# Fitting a nanobody to a dehydratase surface

This site mixes water-repelling side chains with charged groups and exposed backbone. A binder has to cover the former without stripping water from the latter and leaving them unpaired. The target is a polyketide synthase dehydratase domain-containing protein from Xanthomonadales, possibly represented here by a single domain.

Target sequence: MDFVVDPSHPSLSGHFPGNPIVPGVVLLERVVAAIEQAHGPLSRMRLPQVKFLQPLLPGEAARIEIDGAAPRWRFRVLRGDALLASGDVVAGDAP

Starting nanobody: QWQLVESGGGLVQAGGSLRLSCTASGFAVSTYALGWYRQTAGNEREWVAFILRKGITDYADSVKGRFTISRDNAKNTVYLQMNSLKPEDTAVYYCAAFDVDRGLESWGQGTPVTVSS

A model of the two together, with the target as the first chain:
Amino acid sequence: MDFVVDPSHPSLSGHFPGNPIVPGVVLLERVVAAIEQAHGPLSRMRLPQVKFLQPLLPGEAARIEIDGAAPRWRFRVLRGDALLASGDVVAGDAP
Amino acid sequence: QWQLVESGGGLVQAGGSLRLSCTASGFAVSTYALGWYRQTAGNEREWVAFILRKGITDYADSVKGRFTISRDNAKNTVYLQMNSLKPEDTAVYYCAAFDVDRGLESWGQGTPVTVSS
């Protein structure tokens, strides 16, 4: 699943953007959305292991790759061939 | 105008506890991902914890098991409960909200925490 983070306007007008890097939290929100888009709504999701390896800049194209099936998926966030982030998503009571 | 205001910082002895609060105005905390970060002088801000819109939480390895992030939507507030504090936890703590669709962030002004040995 491909995405681009649009830098065009801040939604929180009381604060100026001071960081040109896409926050890791935004990447993780996109990963969670991608899993639910493919596998339906999930409960009690956890991220037992997350690594952020390289930054993503606004305007750069990124791709999410998800492997596995309920209750455990592996994700990677890529820019071309570069791995930006990786980890696991676990749903339900699974360890 | 939209704002994040941190409170609860201060001086505490090692082994002690503090609870930081971050209250939002102008937007609902339930609609954004939120995080706590900390910074020592001369260094970049370090991620501490996050809570995603669906309530998923995670923590930096250095604070796992000691810190807990939580959100109270009725009070429009996110908390960081800090237990078993160490001198290494001394920093200015910042609350941040993230606009996932635009990849933008807003920050509070910070609340200083000093952990003395």
């Amino acid at each position: 699943m491909d995405f681009v983070v649009d830098p065009s306007h801040p939604s929180l007008s009381g604060h100026f953007p001071g960081n040109p890097i896409v926050p890791g939290v935004v990447l993780l929100e996109r990963v969670v959305a991608a899993i639910e888009q493919a596998h339906g709504p999930l409960s009690r999701m956890r991220l037992p292991q997350v690594k952020f390896l390289q930054p993503l800049l606004p305007g750069e194209a990124a791709r999410i790759e998800i492997d596995g099936a309920a209750p455990r998926w592996r994700f990677r966030v890529l820019r071309g061939d570069a791995l930006l982030a990786s980890g696991d998503v676990v749903a339900g009571d699974a360890p | 105008q939209w704002q994040l205001v941190e409170s609860g910082g201060g001086l505490v002895q090692a082994g002690g506890s503090l609870r930081l609060s971050c209250t939002a105005s102008g937007f609902a905390v339930s609609t954004y991902a939120l995080g706590w970060y900390r910074q020592t002088a001369g260094n970049e801000r370090e991620w501490v914890a996050f809570i995603l819109r669906k309530g998923i939480t995670d923590y930096a390895d250095s604070v796992k098991g000691r810190f807990t992030i939580s959100r109270d939507n009725a009070k429009n507030t996110v908390y960081l409960q800090m237990n078993s504090l160490k001198p290494e936890d001394t920093a200015v703590y910042y609350c941040a909200a993230f606009d996932v669709d635009r990849g933008l962030e807003s920050w509070g002004q910070g609340t200083p925490v000093t952990v003395s040995s």

All structures and binding effects come from computer modelling rather than measurement. Each mutant is built from and compared with the parent sequence, the best design so far. Numbering is sequential along each chain, and residues belong to the binder unless marked as the target's.

## p.Ala33Asn and p.Lys54Tyr

Problem: What happens when CDR1 gains an amide and CDR2 trades a positive charge for a ring?

Solution: The mutant ranks far lower. In the parent sequence, Ala33 rests against target Glu29, while Lys54 forms a salt bridge with target Glu36 and contacts target Met45. The mutant cannot be placed reliably, so its contacts are unknown. Crowding or the missing charge could be responsible.

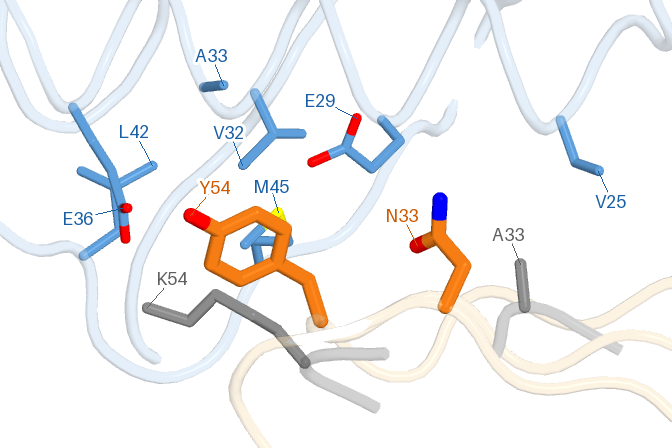
Substitutions p.Lys54Tyr and p.Ala33Asn, with old side chains gray, new ones orange and target residues, including Glu29, Glu36 and Met45, blue. The close-ups each come from a single predicted structure, whose polar contacts are dashed; some don't hold up in repeat predictions, and the text doesn't count them.

## p.Ala97Leu and p.Asp99Gly

Problem: How does CDR3 respond to one larger and one smaller residue?

Solution: Computed binding goes down sharply. Ala97 has no consistent target contact and Asp99 only grazes target Val26, so these contacts do not explain the drop. The mutant has no trustworthy pose, perhaps because the loop changes shape.

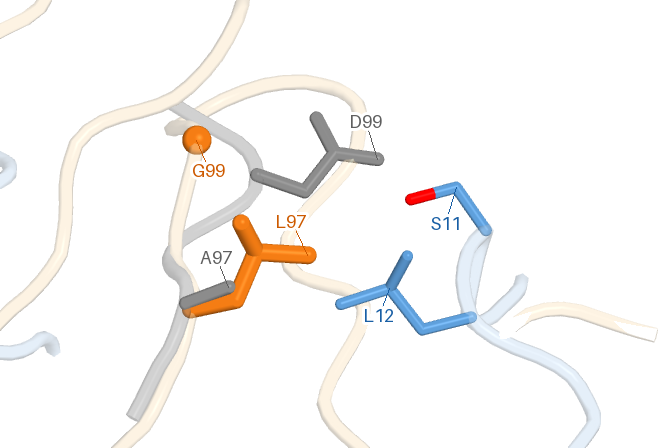
Substitutions p.Asp99Gly and p.Ala97Leu, laid onto the earlier pose, with target Ser11 and Leu12.

## p.Phe50Ile

Problem: What does a branched side chain do in place of this CDR2 ring?

Solution: It is predicted to bind worse. Phe50 lies against target Val25, Leu28 and Leu47, whereas Ile50 scarcely reaches target Leu28. The pose shifts and Lys54 leaves target Met45. Both side chains are hydrophobic, so the ring's size and shape probably matter.

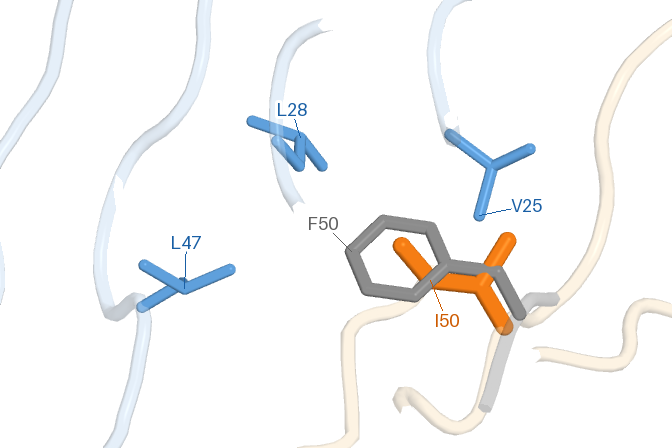
Substitution p.Phe50Ile with target Val25, Leu28 and Leu47.

## p.Thr31Gly and p.Arg102Gly

Problem: What follows from placing glycine in both CDR1 and CDR3?

Solution: The modelled interface improves, and both substitutions enter the parent sequence. Position 31 makes no consistent contact before or after, and position 102 still only brushes target Val5 and Asp6. Leu52 gains target Val25, while Phe50 loses target Leu47 and Lys54 loses target Met45. These contacts offer no clear explanation, though glycine's flexibility may let the loops settle differently.

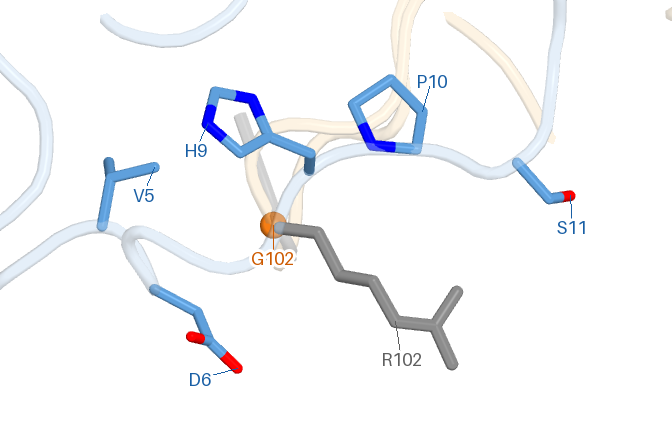
Substitution p.Arg102Gly with target Val5, Asp6, His9, Pro10 and Ser11.

## p.Val100Met and p.Gly103Asn

Problem: What is the effect of enlarging these CDR3 residues?

Solution: The modelled interface deteriorates greatly. Met100 keeps valine's contact with target Glu29 and its backbone hydrogen bond to target Arg30. Gly103 skims target Val5 and Pro10, whereas Asn103 presses against target His9 and hydrogen-bonds to it. Asp101 gains a salt bridge with target Arg30 and Leu104 meets target Ser11, but the pose moves and Ala33 loses target Val25. The new contacts may come at the cost of overall fit.

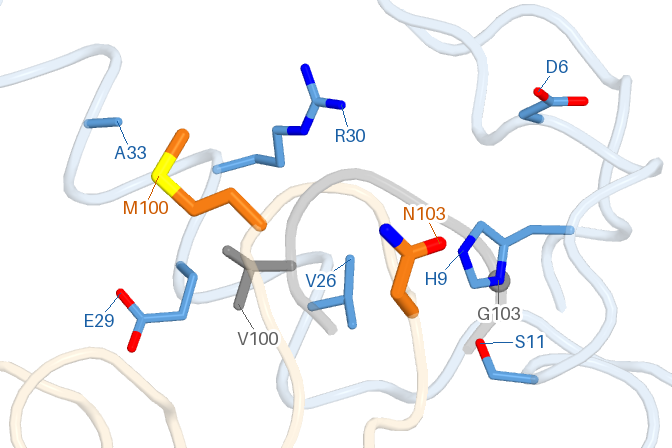
Substitutions p.Val100Met and p.Gly103Asn with target residues including His9, Glu29 and Arg30.

## p.Asp58Ala

Problem: What happens when this CDR2 acid is trimmed to a methyl group?

Solution: Computed binding goes up, and Ala58 joins the parent sequence. Asp58 has no steady partner, but Ala58 sits against target Leu47. Framework Trp47 gains target Val50 and Phe52, and Phe50 gains target Gly24, although Val100 loses its backbone bond to target Arg30. Burying an unpaired carboxylate is costly, so removing it plausibly lets the hydrophobic surfaces close together.

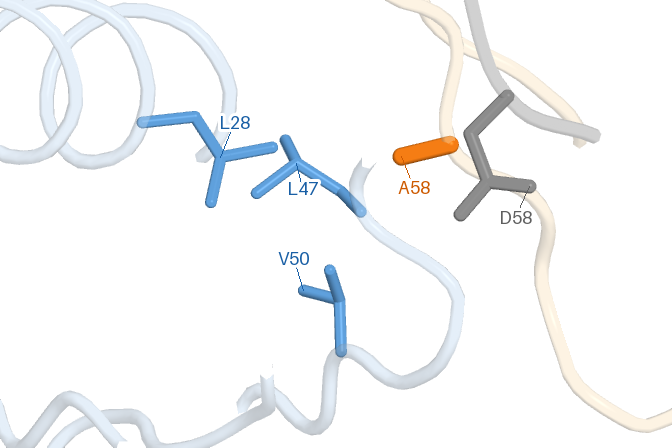
Substitution p.Asp58Ala with target Leu28, Leu47 and Val50.

## p.Asp101Thr

Problem: How does a neutral, polar residue compare with this CDR3 acid?

Solution: It ranks about the same and is not kept. Asp101 grazes target His9, while Thr101 grazes target Arg30. Leu104 gains target Ser11 as Gly103 loses its backbone bond to that residue, changes that may be minor or may cancel.

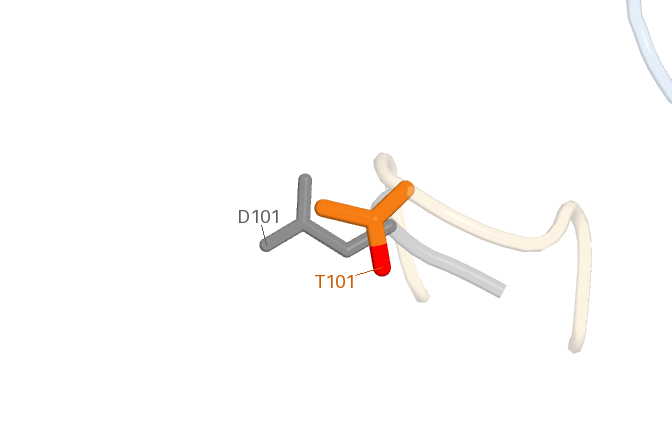
Substitution p.Asp101Thr, with no target residue close enough to draw.

## p.Asp101Gly

Problem: What if that side chain is removed altogether?

Solution: Computed binding holds roughly steady, and Asp101 stays. The faint touch on target His9 disappears, as do Gly103's backbone bond to target Ser11 and Leu104's contact with target Pro10. The side chain at 101 appears to contribute little.

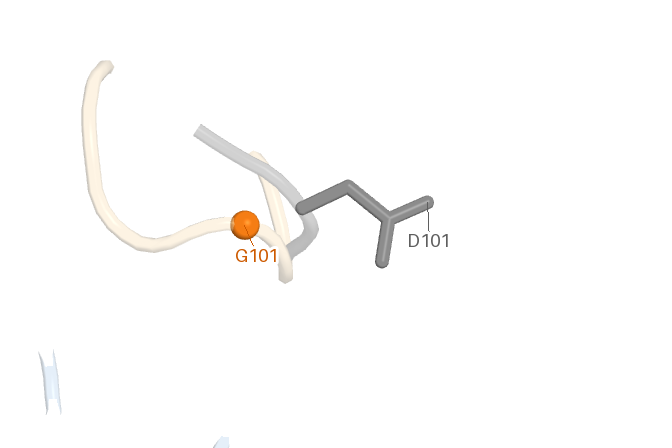
Substitution p.Asp101Gly, with no target residue within drawing distance.

## p.Ile56Phe

Problem: What does a ring do in place of this branched CDR2 side chain?

Solution: The mutant is predicted to bind far worse. Ile56 nestles among target Val32, Met45, Arg46 and Leu47. Phe56 keeps the first two but exchanges the others for target Arg44. Ala58 also loses target Leu47, Lys64 its hydrogen bond to target Gln49, and Leu104 its contact with target Pro10. The ring seems too bulky to let its neighbours stay seated.

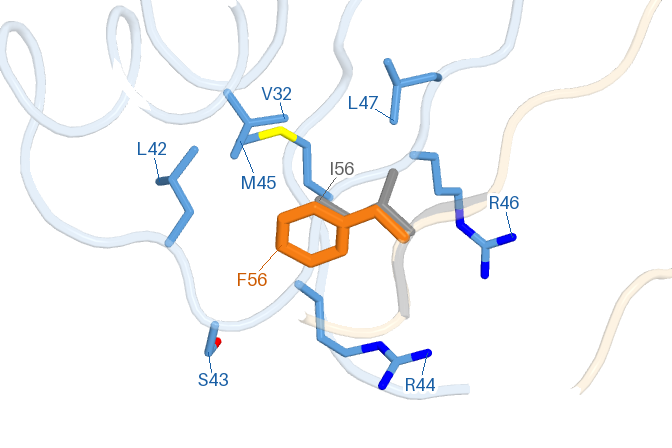
Substitution p.Ile56Phe with target Val32 and Leu42 through Leu47.

## p.Phe50Val and p.Phe98Asn

Problem: What comes of replacing rings in both CDR2 and CDR3?

Solution: This mutant ranks lower. Phe50 spans target Gly24, Val25, Leu28 and Phe52, while Val50 reaches only target Val25. Asn98 retains phenylalanine's contacts with target Pro23 and Val25. Leu52 loses target Val32, Gly103 its bond to target Ser11, and Leu104 target Pro10. The isoleucine result suggests that shrinking position 50 contributes, but Asn98 may too.

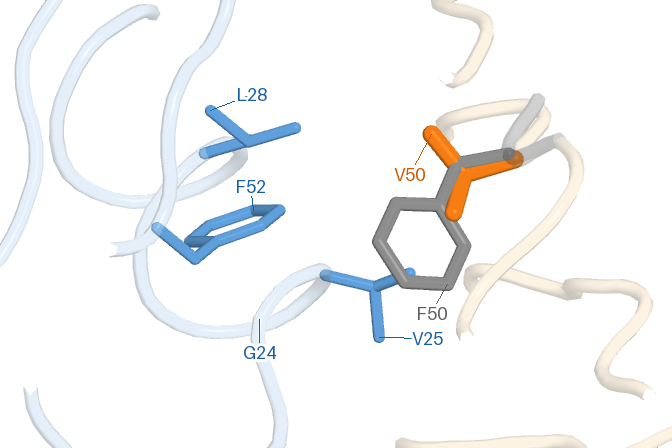
Substitution p.Phe50Val with target Gly24, Val25, Leu28 and Phe52.

## p.Asp99Ser and p.Gly102Ala

Problem: How does CDR3 fare with an acid removed and a methyl group added?

Solution: The ranking hardly moves, and neither substitution is kept. Position 99 swaps glancing contacts with target His9 and Ser11 for one with target Val26. Ala102 brushes target His9 without glycine's backbone hydrogen bond, and Leu104 leaves target Pro10. Neither that bond nor the acid looks essential.

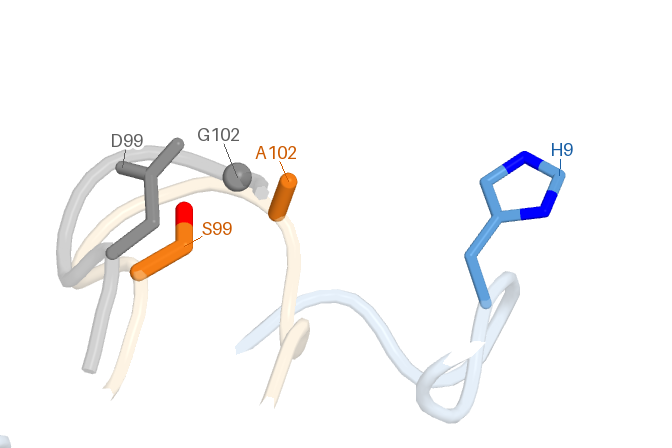
Substitutions p.Gly102Ala and p.Asp99Ser with target His9.

## p.Gly102Arg and p.Leu104Pro

Problem: What happens when arginine returns alongside a proline?

Solution: Predicted binding is about level, so the parent sequence stands. Arg102 skims target His9 and Pro10, giving up the backbone bond to the histidine. Pro104 touches target Pro10 more lightly than leucine does. Arginine is tolerated in this setting, which cautions against crediting the earlier gain to its removal alone.

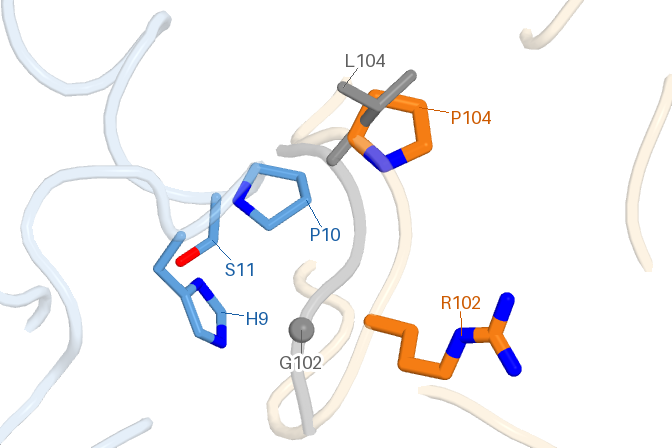
Substitutions p.Gly102Arg and p.Leu104Pro with target His9, Pro10 and Ser11.

## p.Asp101Glu and p.Gly103Ala

Problem: What does an extra carbon at each position do?

Solution: The mutant ranks much like the parent sequence, which is retained. Glu101, like aspartate, grazes target His9. Ala103 leans on target His9 in place of glycine's backbone bonds to target His9 and Ser11, and Leu104 loses target Pro10. Packing may compensate, or those bonds may count for little.

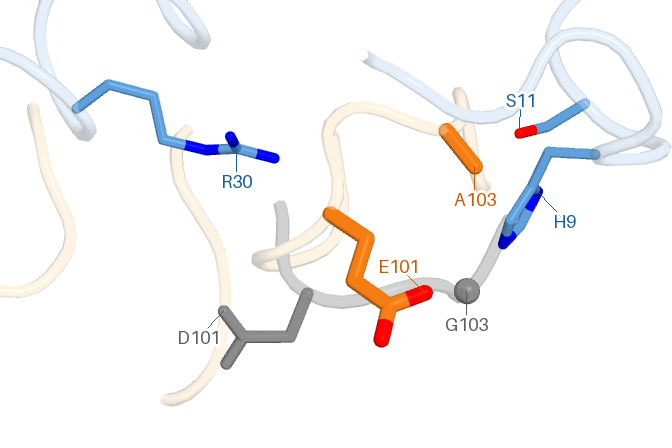
Substitutions p.Gly103Ala and p.Asp101Glu, the old binder laid onto the new pose, with target His9, Ser11 and Arg30.

## p.Ala58Leu and p.Phe98His

Problem: What results from a larger hydrophobic residue in CDR2 and a more polar ring in CDR3?

Solution: Computed binding is essentially unchanged, and neither is carried forward. Position 58 moves from target Leu47 to target Leu28 and Val50. His98 keeps target Pro23 and Val25 and adds target Val26. Val100 regains its backbone bond to target Arg30, but Trp47 loses target Val50, Leu52 loses target Val32, and Lys64 loses its bond to the backbone of target Pro48. Gains and losses may balance.

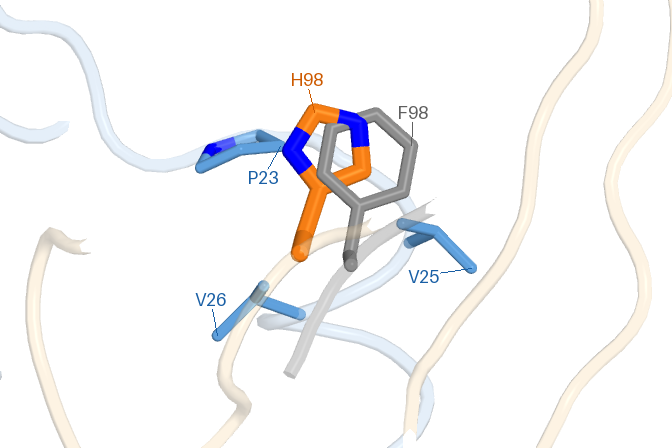
Substitution p.Phe98His with target Pro23, Val25 and Val26.

## p.Thr57Asn

Problem: How does an amide compare with this CDR2 hydroxyl?

Solution: The two are predicted to bind about equally, and Thr57 stays. Either residue only brushes target Leu47, which suggests a minor role for this side chain.

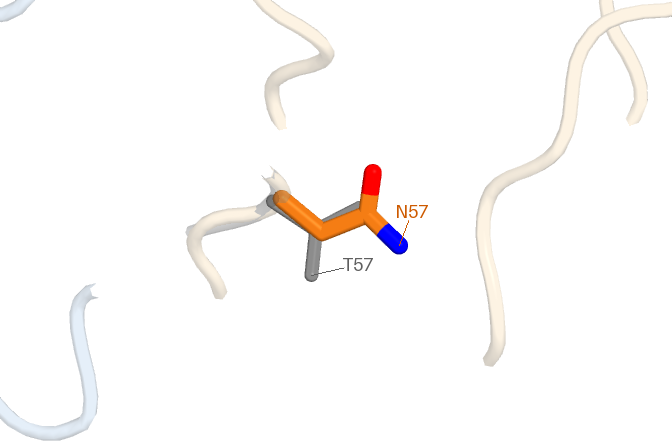
Substitution p.Thr57Asn, with no target residue near enough to show.

## p.Val100Thr and p.Leu104Tyr

Problem: What happens when both CDR3 positions carry hydroxyl groups?

Solution: The ranking is similar, leaving the parent sequence in place. Thr100, shaped much like valine, preserves the contacts with target Val26 and Glu29. Tyr104 skims target Pro10 and Ser11 instead of resting on the proline, and Lys64 loses its bond to target Gln49, apparently at little cost.

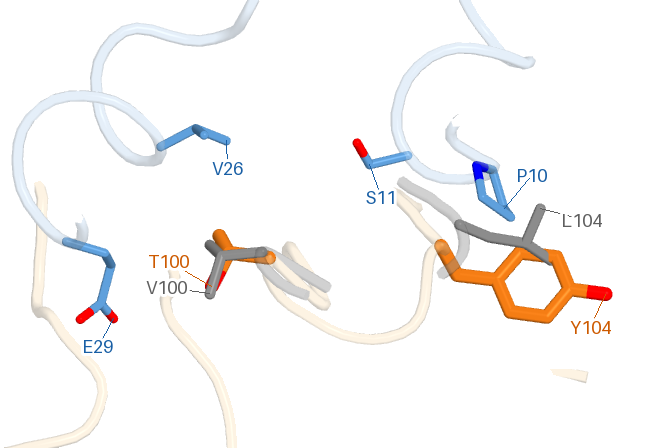
Substitutions p.Val100Thr and p.Leu104Tyr with target Pro10, Ser11, Val26 and Glu29.

## The resulting design

The best design carries p.Thr31Gly, p.Asp58Ala and p.Arg102Gly. It ranks far higher than the start, and its interface is predicted with moderate confidence.

Final sequence: QWQLVESGGGLVQAGGSLRLSCTASGFAVSGYALGWYRQTAGNEREWVAFILRKGITAYADSVKGRFTISRDNAKNTVYLQMNSLKPEDTAVYYCAAFDVDGGLESWGQGTPVTVSS

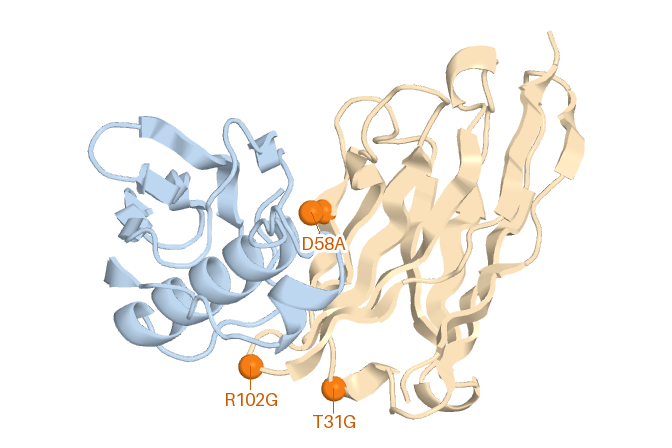
The whole final complex, with the target pale blue, the binder pale orange and side chains that differ from the start as orange spheres.

## What does this target want from a binder?

The predictions favor a closely fitted hydrophobic CDR2. Position 50 prefers phenylalanine's broad ring over target Gly24, Val25, Leu28 and Phe52, while position 56 prefers isoleucine beside target Val32 and Met45 through Leu47. Position 58 does better with alanine than aspartate, and leucine is tolerated alongside His98. Trp47, Leu52 and Phe98 extend this nonpolar surface.

Around it, the modelled salt bridges join Arg53 to target Glu29, Lys54 to target Glu36 and Asp61 to target Lys51, though none is tested in isolation. Glycines at 31 and 102 are favored as a pair. Positions 57, 101, 102 and 104 accept other side chains with little predicted change.

The predictions argue against smaller branched residues at 50, phenylalanine at 56 and aspartate at 58. They also strongly disfavor Asn33 with Tyr54, Leu97 with Gly99, and Met100 with Asn103, without showing which member of each pair is responsible.